# Fitting a nanobody to ribosomal protein uL23

A surface that mixes hydrophobic side chains with charged groups and exposed backbone poses a double problem: a binder must cover the greasy parts without depriving the polar ones of hydrogen bonds. Here that surface belongs to the large ribosomal subunit protein uL23 from Nitrososphaeria, and the binder is a nanobody.

Target sequence: MSKEIDDNIHSIILRPYITEKTFNLIEKENKLTFIVADSASKKDVSEAIKTMYEGNVKEVNIFRTIQGKKAIIRFVKDDEARQLATRLGLV

Starting nanobody: QVQLVESGGGLVQAGGSLRLSCAASGSISSNIPMGWYRQAPGKQRELVAAISISDKPYYADSVKGRFTLSRDNAKNTVYLQMNSLKPEDTAVYYCNVLLQNEYWGQGTQVTVSS

Co-folded model of the target and the binder:
């Protein structure tokens, strides 16, 4: 297992989760949704986004579903979720 | 949309090396975070290496010390140098914008024989 904080990004955020509902979150609430590792904490998810994209994370909500653990990330700057989604090729 | 083209795969004996290339074009920033993923038959696609917006590389534990990721921002190209290859590294390798899973290219096949 990795012991370095930089290695945690590979094991924390697994993939974006895009549905009609989460797409609306991007557009209406400045939020992006990801499937994350079972071990992921809010702090882990926030740090991964800050490290990789230097994103301005306002809050992270984590909850479990049958598809796995999900994280909804709300950004500080207006339109930041949409801009990041565009960079990710999701929109 | 970013267009990404993978190349450099092939057949190699265990212990050998390969260098994969990922060329990006389109409307994307030259410093966008990028990742190399792989998918072996019957397995889920997994992230093996990634490079951040500030050019810091990151590696999965299974490849750390053996794979080296680098970027040439002038060419919008990311390279994955794979050394000390093992049969379990056999997979189709894909590059993509980091944390994006919706649109994938053909990939490049890497086959490591024992």
């Amino acid at each position: 297992m990795s012991k370095e904080i930089d290695d945690n990004i590979h094991s924390i955020i697994l993939r974006p989760y895009i549905t009609e509902k989460t797409f609306n979150l991007i557009e209406k609430e400045n939020k992006l949704t990801f499937i994350v590792a079972d071990s992921a904490s809010k702090k882990d998810v926030s740090e991964a986004i800050k490290t990789m994209y230097e994103g301005n994370v306002k809050e992270v909500n984590i909850f479990r579903t049958i598809q796995g653990k999900k994280a909804i990330i709300r950004f500080v700057k207006d339109d930041e979720a949409r801009q990041l989604a565009t960079r990710l090729g999701l929109v | 949309q970013v267009q990404l083209v993978e190349s450099g795969g092939g057949l190699v004996q265990a212990g050998g090396s390969l260098r994969l290339s990922c060329a990006a074009s389109g409307s994307i920033s030259s410093n966008i975070p990028m990742g190399w993923y792989r998918q072996a038959p019957g397995k889920q696609r997994e992230l093996v290496a990634a490079i951040s917006i500030s050019d810091k590389p990151y590696y999965a534990d299974s490849v750390k010390g053996r794979f080296t990721l680098s970027r040439d921002n002038a060419k919008n190209t990311v390279y994955l140098q794979m050394n000390s290859l093992k049969p379990e590294d056999t997979a189709v390798y894909y590059c993509n914008v980091l944390l994006q899973n919706e649109y994938w290219g053909q990939g490049t096949q890497v086959t490591v024989s024992s």

All structures and effects are computed, and none is measured experimentally. Each step mutates the template, meaning the best design so far. Numbering is sequential along each chain and follows no antibody scheme.

## L99F

In CDR3, L99 rests against target I13 and F34. Replacing it with phenylalanine is predicted to stabilize the complex greatly, and the mutant becomes the template. The ring keeps target I13 and exchanges F34 for A48, I49, M52 and Y53, probably filling a hydrophobic hollow more completely than leucine.

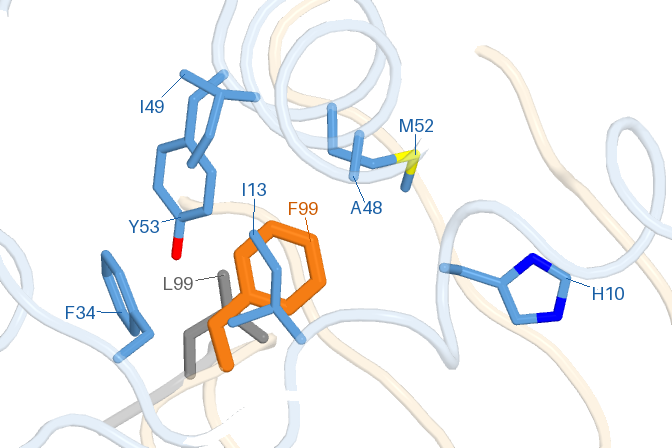
L99F, with the old side chain gray, the new one orange, and target residues including I13, F34 and Y53 blue. These views use one predicted model apiece and draw its polar contacts as dashes; the text goes by what most predictions agree on, which may be fewer bonds.

## Q100I

The neighboring Q100, which only grazes target R15, P16 and L88, becomes isoleucine. Predicted affinity falls, so the template stands. I100 packs against target P16, L88 and L90, and binder S54 gains a hydrogen bond to target E54. These added contacts do not explain the loss.

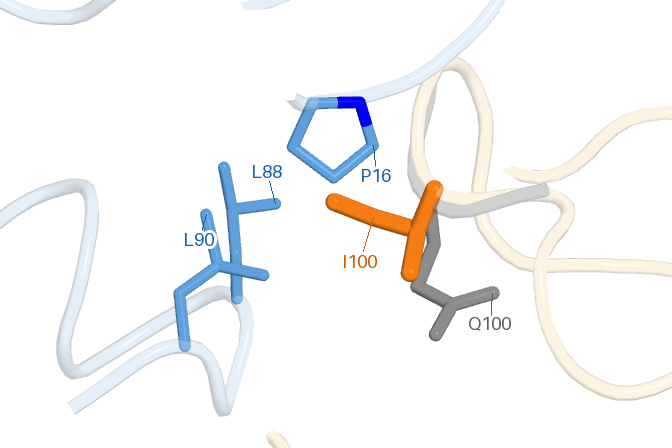
Q100I beside target P16, L88 and L90.

## L98N and Q100P

This step puts proline at position 100 and asparagine in place of L98, which touches target M52 and hydrogen-bonds through its backbone to Y53. The predicted effect is positive, and both mutations are carried forward.

The nanobody shifts. N98 hydrogen-bonds to the backbone of target H10 and I13 and lies against L14, while P100 brushes P16. Binder G35 gains a backbone hydrogen bond to target H10, and F99 leaves target I49 and M52. Asparagine may satisfy exposed backbone while proline stiffens the loop, but neither can be credited alone.

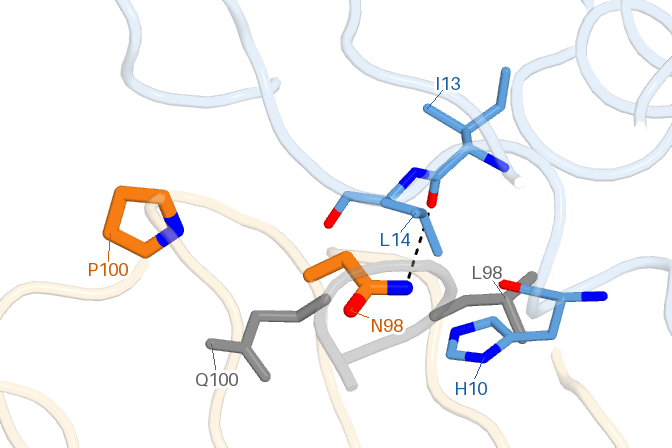
L98N and Q100P near target H10, I13 and L14, with the old binder overlaid on the new pose.

## M34Y

M34 in CDR1, in marginal contact with target H10, is changed to tyrosine. The mutation is predicted to be deleterious and is dropped. Contact with H10 stays marginal, so the cost may lie in accommodating a bulky ring within the nanobody.

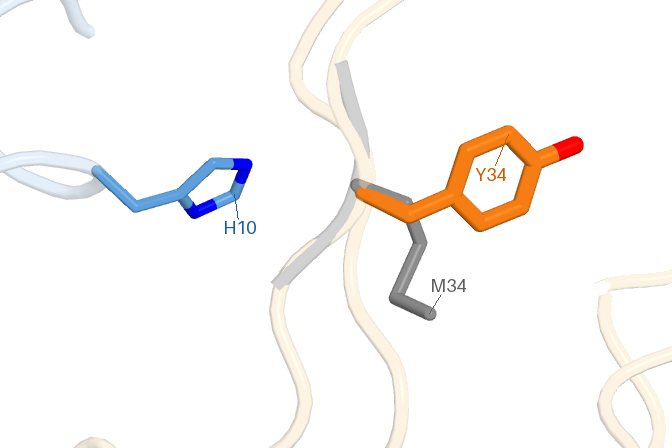
M34Y beside target H10.

## I53Q

Glutamine replaces I53 of CDR2, which shares a main-chain hydrogen bond with target M52 and lies against Y53, E54 and R87. Predicted affinity decreases sharply, and isoleucine stays. No reliable binding arrangement emerges, perhaps because nonpolar packing is needed to hold the two backbones together.

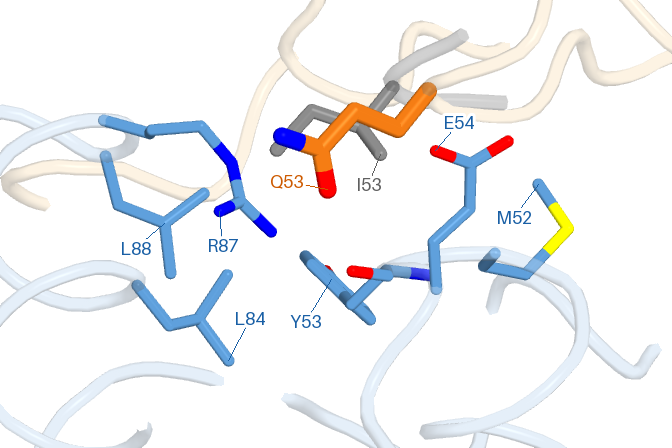
I53Q with target M52, Y53, E54 and R87.

## P33H and F99L

P33 in CDR1, which covers target M52 and Y53, becomes histidine. F99, now surrounded by target I13, P16, F34, Y53, L88 and L90, returns to leucine. The predicted effect is strongly negative, and the pair is discarded. The nanobody cannot be placed with confidence, and disturbed packing at either position could be responsible.

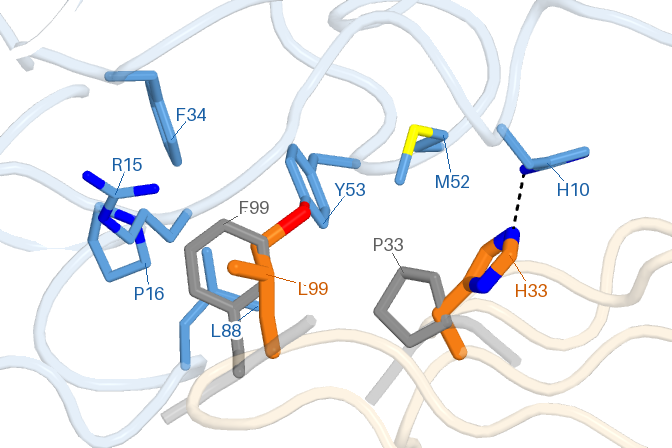
P33H and F99L among target residues including F34, M52 and Y53.

## M34I

Isoleucine is next to replace M34, at the fringe of target H10. This is predicted to be neutral, leaving the template unchanged. I34 also scarcely reaches the histidine, suggesting that this side chain contributes little directly.

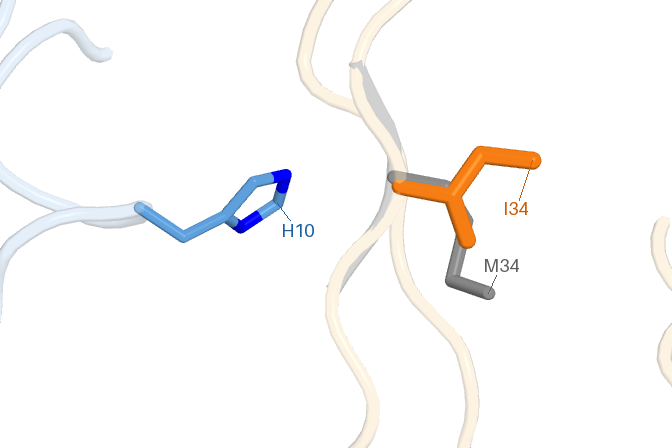
M34I beside target H10.

## E102R

E102 in CDR3 has no stable target partner, and arginine reverses its charge. Predicted affinity holds about level, and the mutation is not kept. R102 merely skims target L14, apparently too lightly to matter.

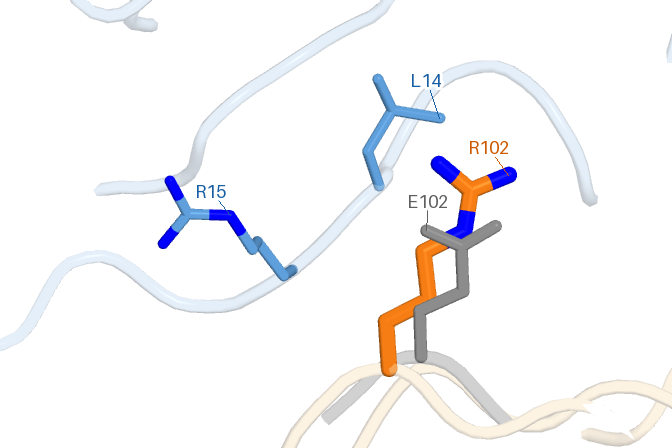
E102R near target L14 and R15.

## Y58K and F99L

Lysine replaces Y58 of CDR2, which leans on target I5 and M52, while leucine replaces F99 in its hydrophobic hollow. The pair is predicted to destabilize the complex greatly and is rejected. K58 touches target T51 instead, and L99 loses I13 and L90 while gaining R15. Removing either ring could account for the decline.

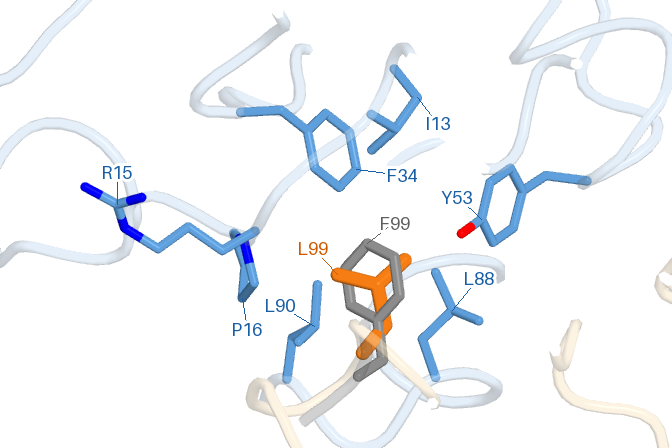
F99L amid target residues including I13, F34, Y53 and L90.

## M34Q

Polar glutamine takes the place of M34, which hardly meets target H10. The predicted effect is negligible, so methionine remains. The contact is as faint as before, and the position seems indifferent to a modest change in polarity.

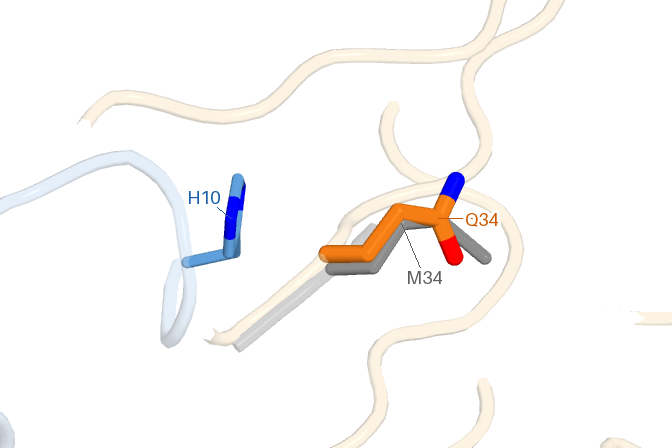
M34Q beside target H10.

## Y58F

This mutation removes the hydroxyl from Y58, the neighbor of target I5 and M52. Predicted affinity is essentially unchanged, and the template keeps tyrosine. F58 retains target M52 and trades I5 for I9, suggesting that the hydroxyl is dispensable.

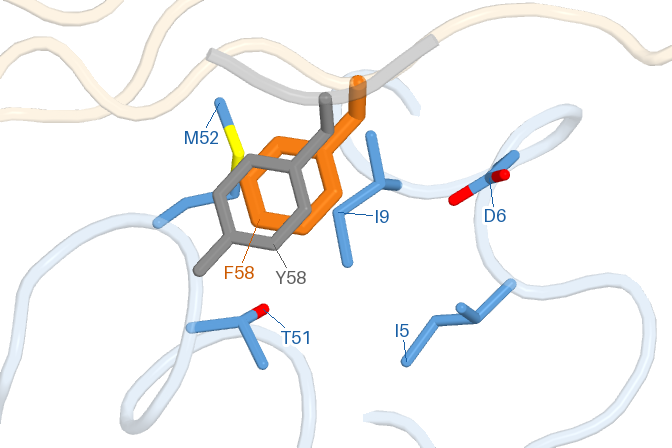
Y58F with target I5, I9 and M52.

## I53D and Y58N

Aspartate replaces I53, whose backbone pairs with target M52, and asparagine replaces Y58, which packs against that same methionine. Predicted affinity falls steeply, and neither is retained. No dependable pose is found. A carboxylate near target E54 may be repelled, although the lost aromatic ring could also contribute.

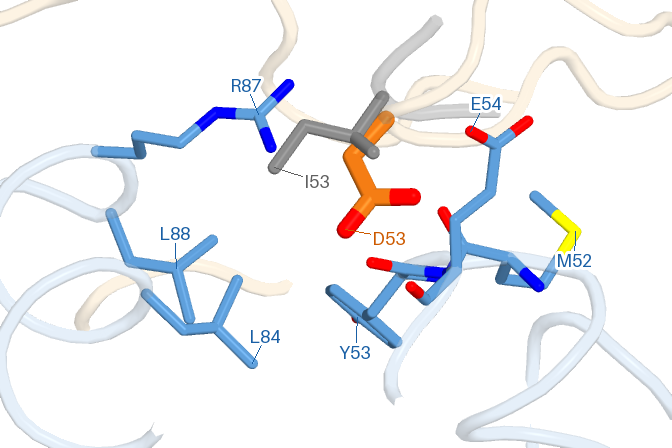
I53D near target M52, Y53 and E54, with the variant overlaid on the earlier pose.

## G35D and N96I

G35 in CDR1 and N96 in CDR3 both hydrogen-bond to target H10, the glycine through its backbone. Changing them to aspartate and isoleucine is predicted to be highly deleterious, and the template stands. The resulting pose is uncertain. Aspartate plausibly crowds the histidine, while isoleucine has no side-chain group that can hydrogen-bond.

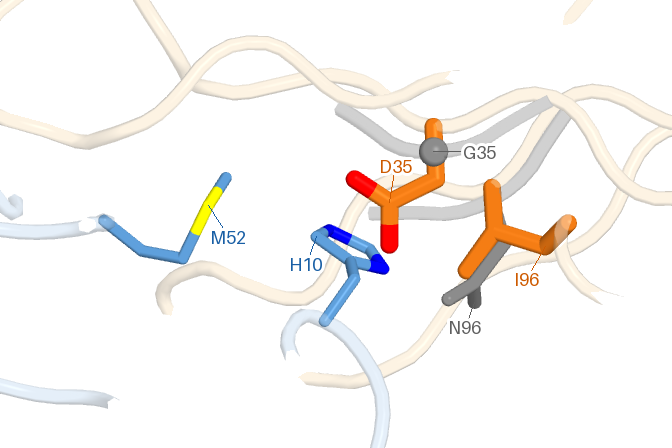
G35D and N96I near target H10 and M52, with the variant overlaid on the earlier pose.

## F99L and N101G

Leucine replaces the well-packed F99, and glycine replaces N101, a CDR3 residue that brushes target R15. The predicted effect is negative, so both are set aside. L99 only grazes target L14 and R15, and G101 has no lasting contact. Lost packing or a looser loop could each be the cause.

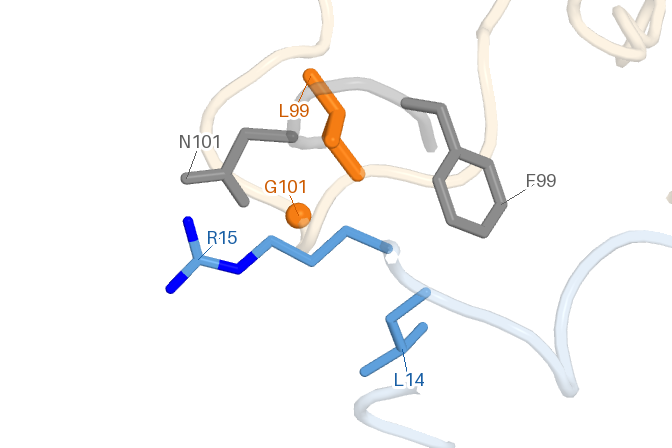
F99L and N101G near target L14 and R15, with the old binder overlaid on the new pose.

## N101G

Made alone, N101G removes the side chain lying near target R15. It is predicted to be neutral and is not adopted. Glycine again finds no steady partner, which points to F99L as the likely source of the previous step's loss.

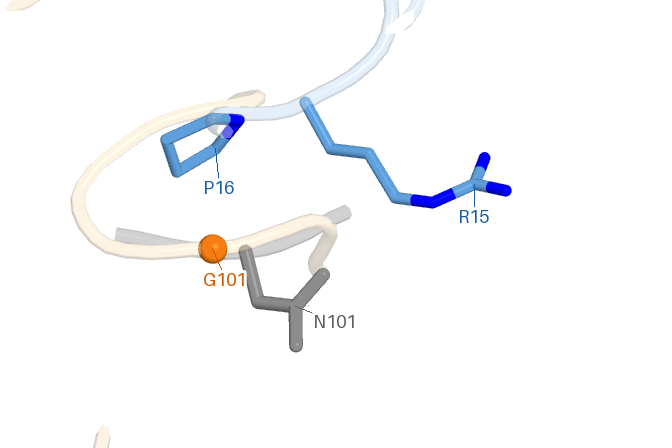
N101G beside target R15 and P16.

## E102Q

Glutamine neutralizes E102, which makes no persistent contact with the target. Predicted affinity rises, and the mutation joins the template. Q102 touches target L14 and R15 only lightly, so contacts leave the gain unexplained. Removing negative charge is not a sufficient explanation either, since arginine brings no benefit.

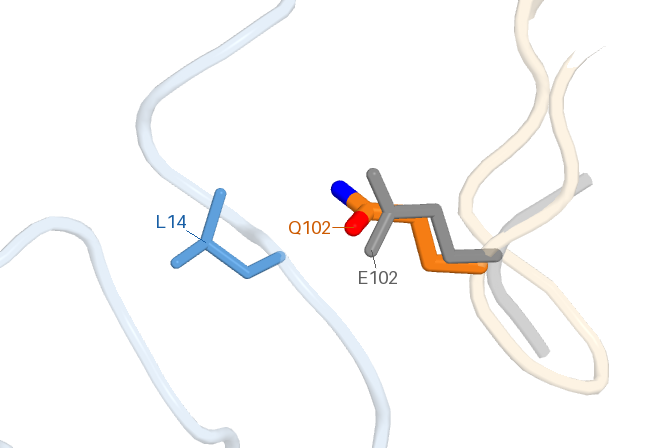
E102Q beside target L14.

## I32V

I32 in CDR1, which sits against target L88, is shortened to valine. Predicted affinity stays much the same, and isoleucine is retained. V32 still reaches L88, so the extra carbon appears unnecessary.

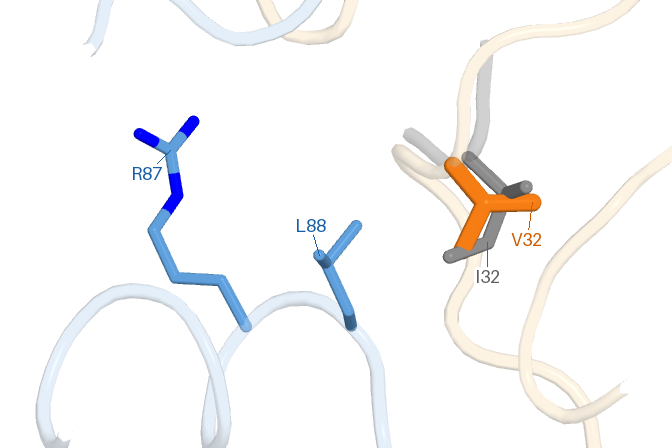
I32V with target R87 and L88.

## S52V and P100F

S52 of CDR2, nestled against target M52, becomes valine, while P100, at the edge of target P16 and L90, becomes phenylalanine. Together they are predicted to destabilize the complex severely and are dropped.

In a shifted pose, F100 meets target I13, R15, P16, F34 and L90, but V52 scarcely reaches M52. Binder I32, P33 and Y37 lose interactions with target L88, M52 and H10, respectively. The new ring may compete for the surface that F99 occupies, though valine could also displace the nanobody.

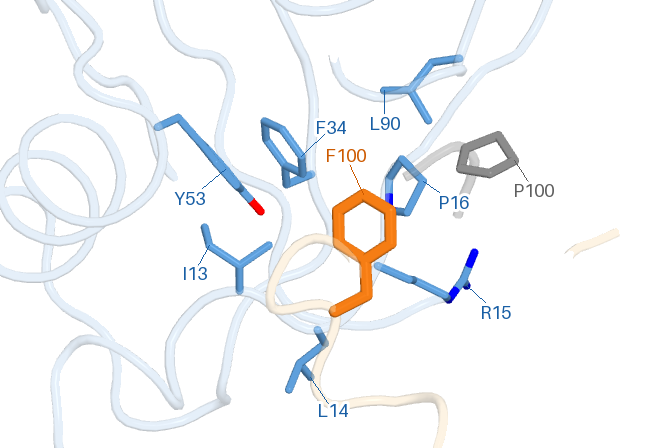
P100F near target I13, P16 and F34, with the old binder overlaid on the new pose.

## S52V and N98Y

Valine again replaces S52 beside target M52, and tyrosine replaces N98, which bonds to the backbone of target H10 and I13. Predicted affinity decreases greatly, and the template is kept. No convincing pose results. Tyrosine probably cannot reproduce asparagine's hydrogen bonds, but S52V appears in both this loss and the preceding one and is never tested alone.

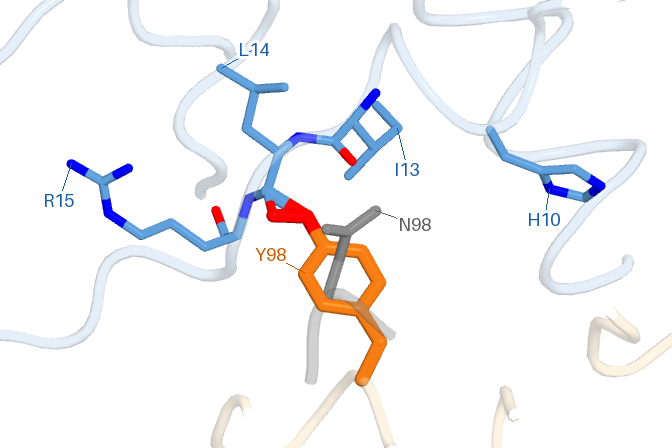
N98Y with target H10, I13, L14 and R15.

## L98N, L99F, Q100P and E102Q together

The best design carries these four mutations, and its predicted affinity is far higher than that of the starting nanobody.

Final sequence: QVQLVESGGGLVQAGGSLRLSCAASGSISSNIPMGWYRQAPGKQRELVAAISISDKPYYADSVKGRFTLSRDNAKNTVYLQMNSLKPEDTAVYYCNVNFPNQYWGQGTQVTVSS

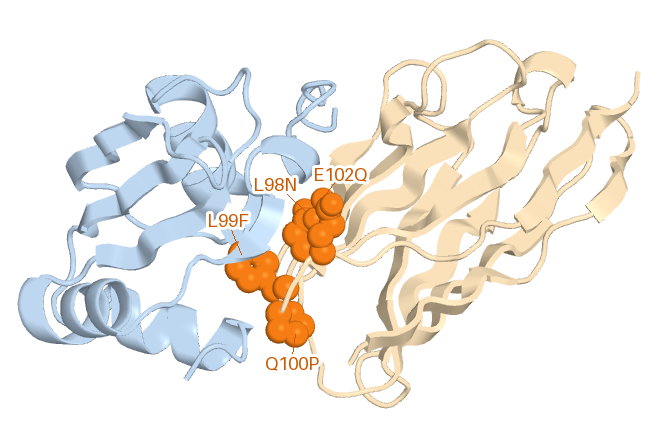
The final complex, with the target pale blue, the binder pale orange and the mutated side chains as orange spheres.

The predictions favor a binder that combines hydrophobic packing with hydrogen bonds to the target's backbone. The clearest preference is for phenylalanine over leucine at binder position 99, among target I13, P16, F34, Y53, L88 and L90. Nonpolar I53 is favored where the binder's backbone pairs with target M52.

Evidence from paired mutations, which is less certain, supports keeping binder P33, a small residue at 52 and an aromatic ring at 58 around target M52. It likewise supports glycine at 35 and asparagines at 96 and 98 around target H10, with proline at 100. At the rim, glutamine is preferred at 102, while positions 32, 34 and 101 tolerate modest changes.

The predictions argue against polar or acidic side chains at binder position 53, tyrosine at 34 and bulky hydrophobic residues at 100, where extra contacts accompany lower predicted affinity.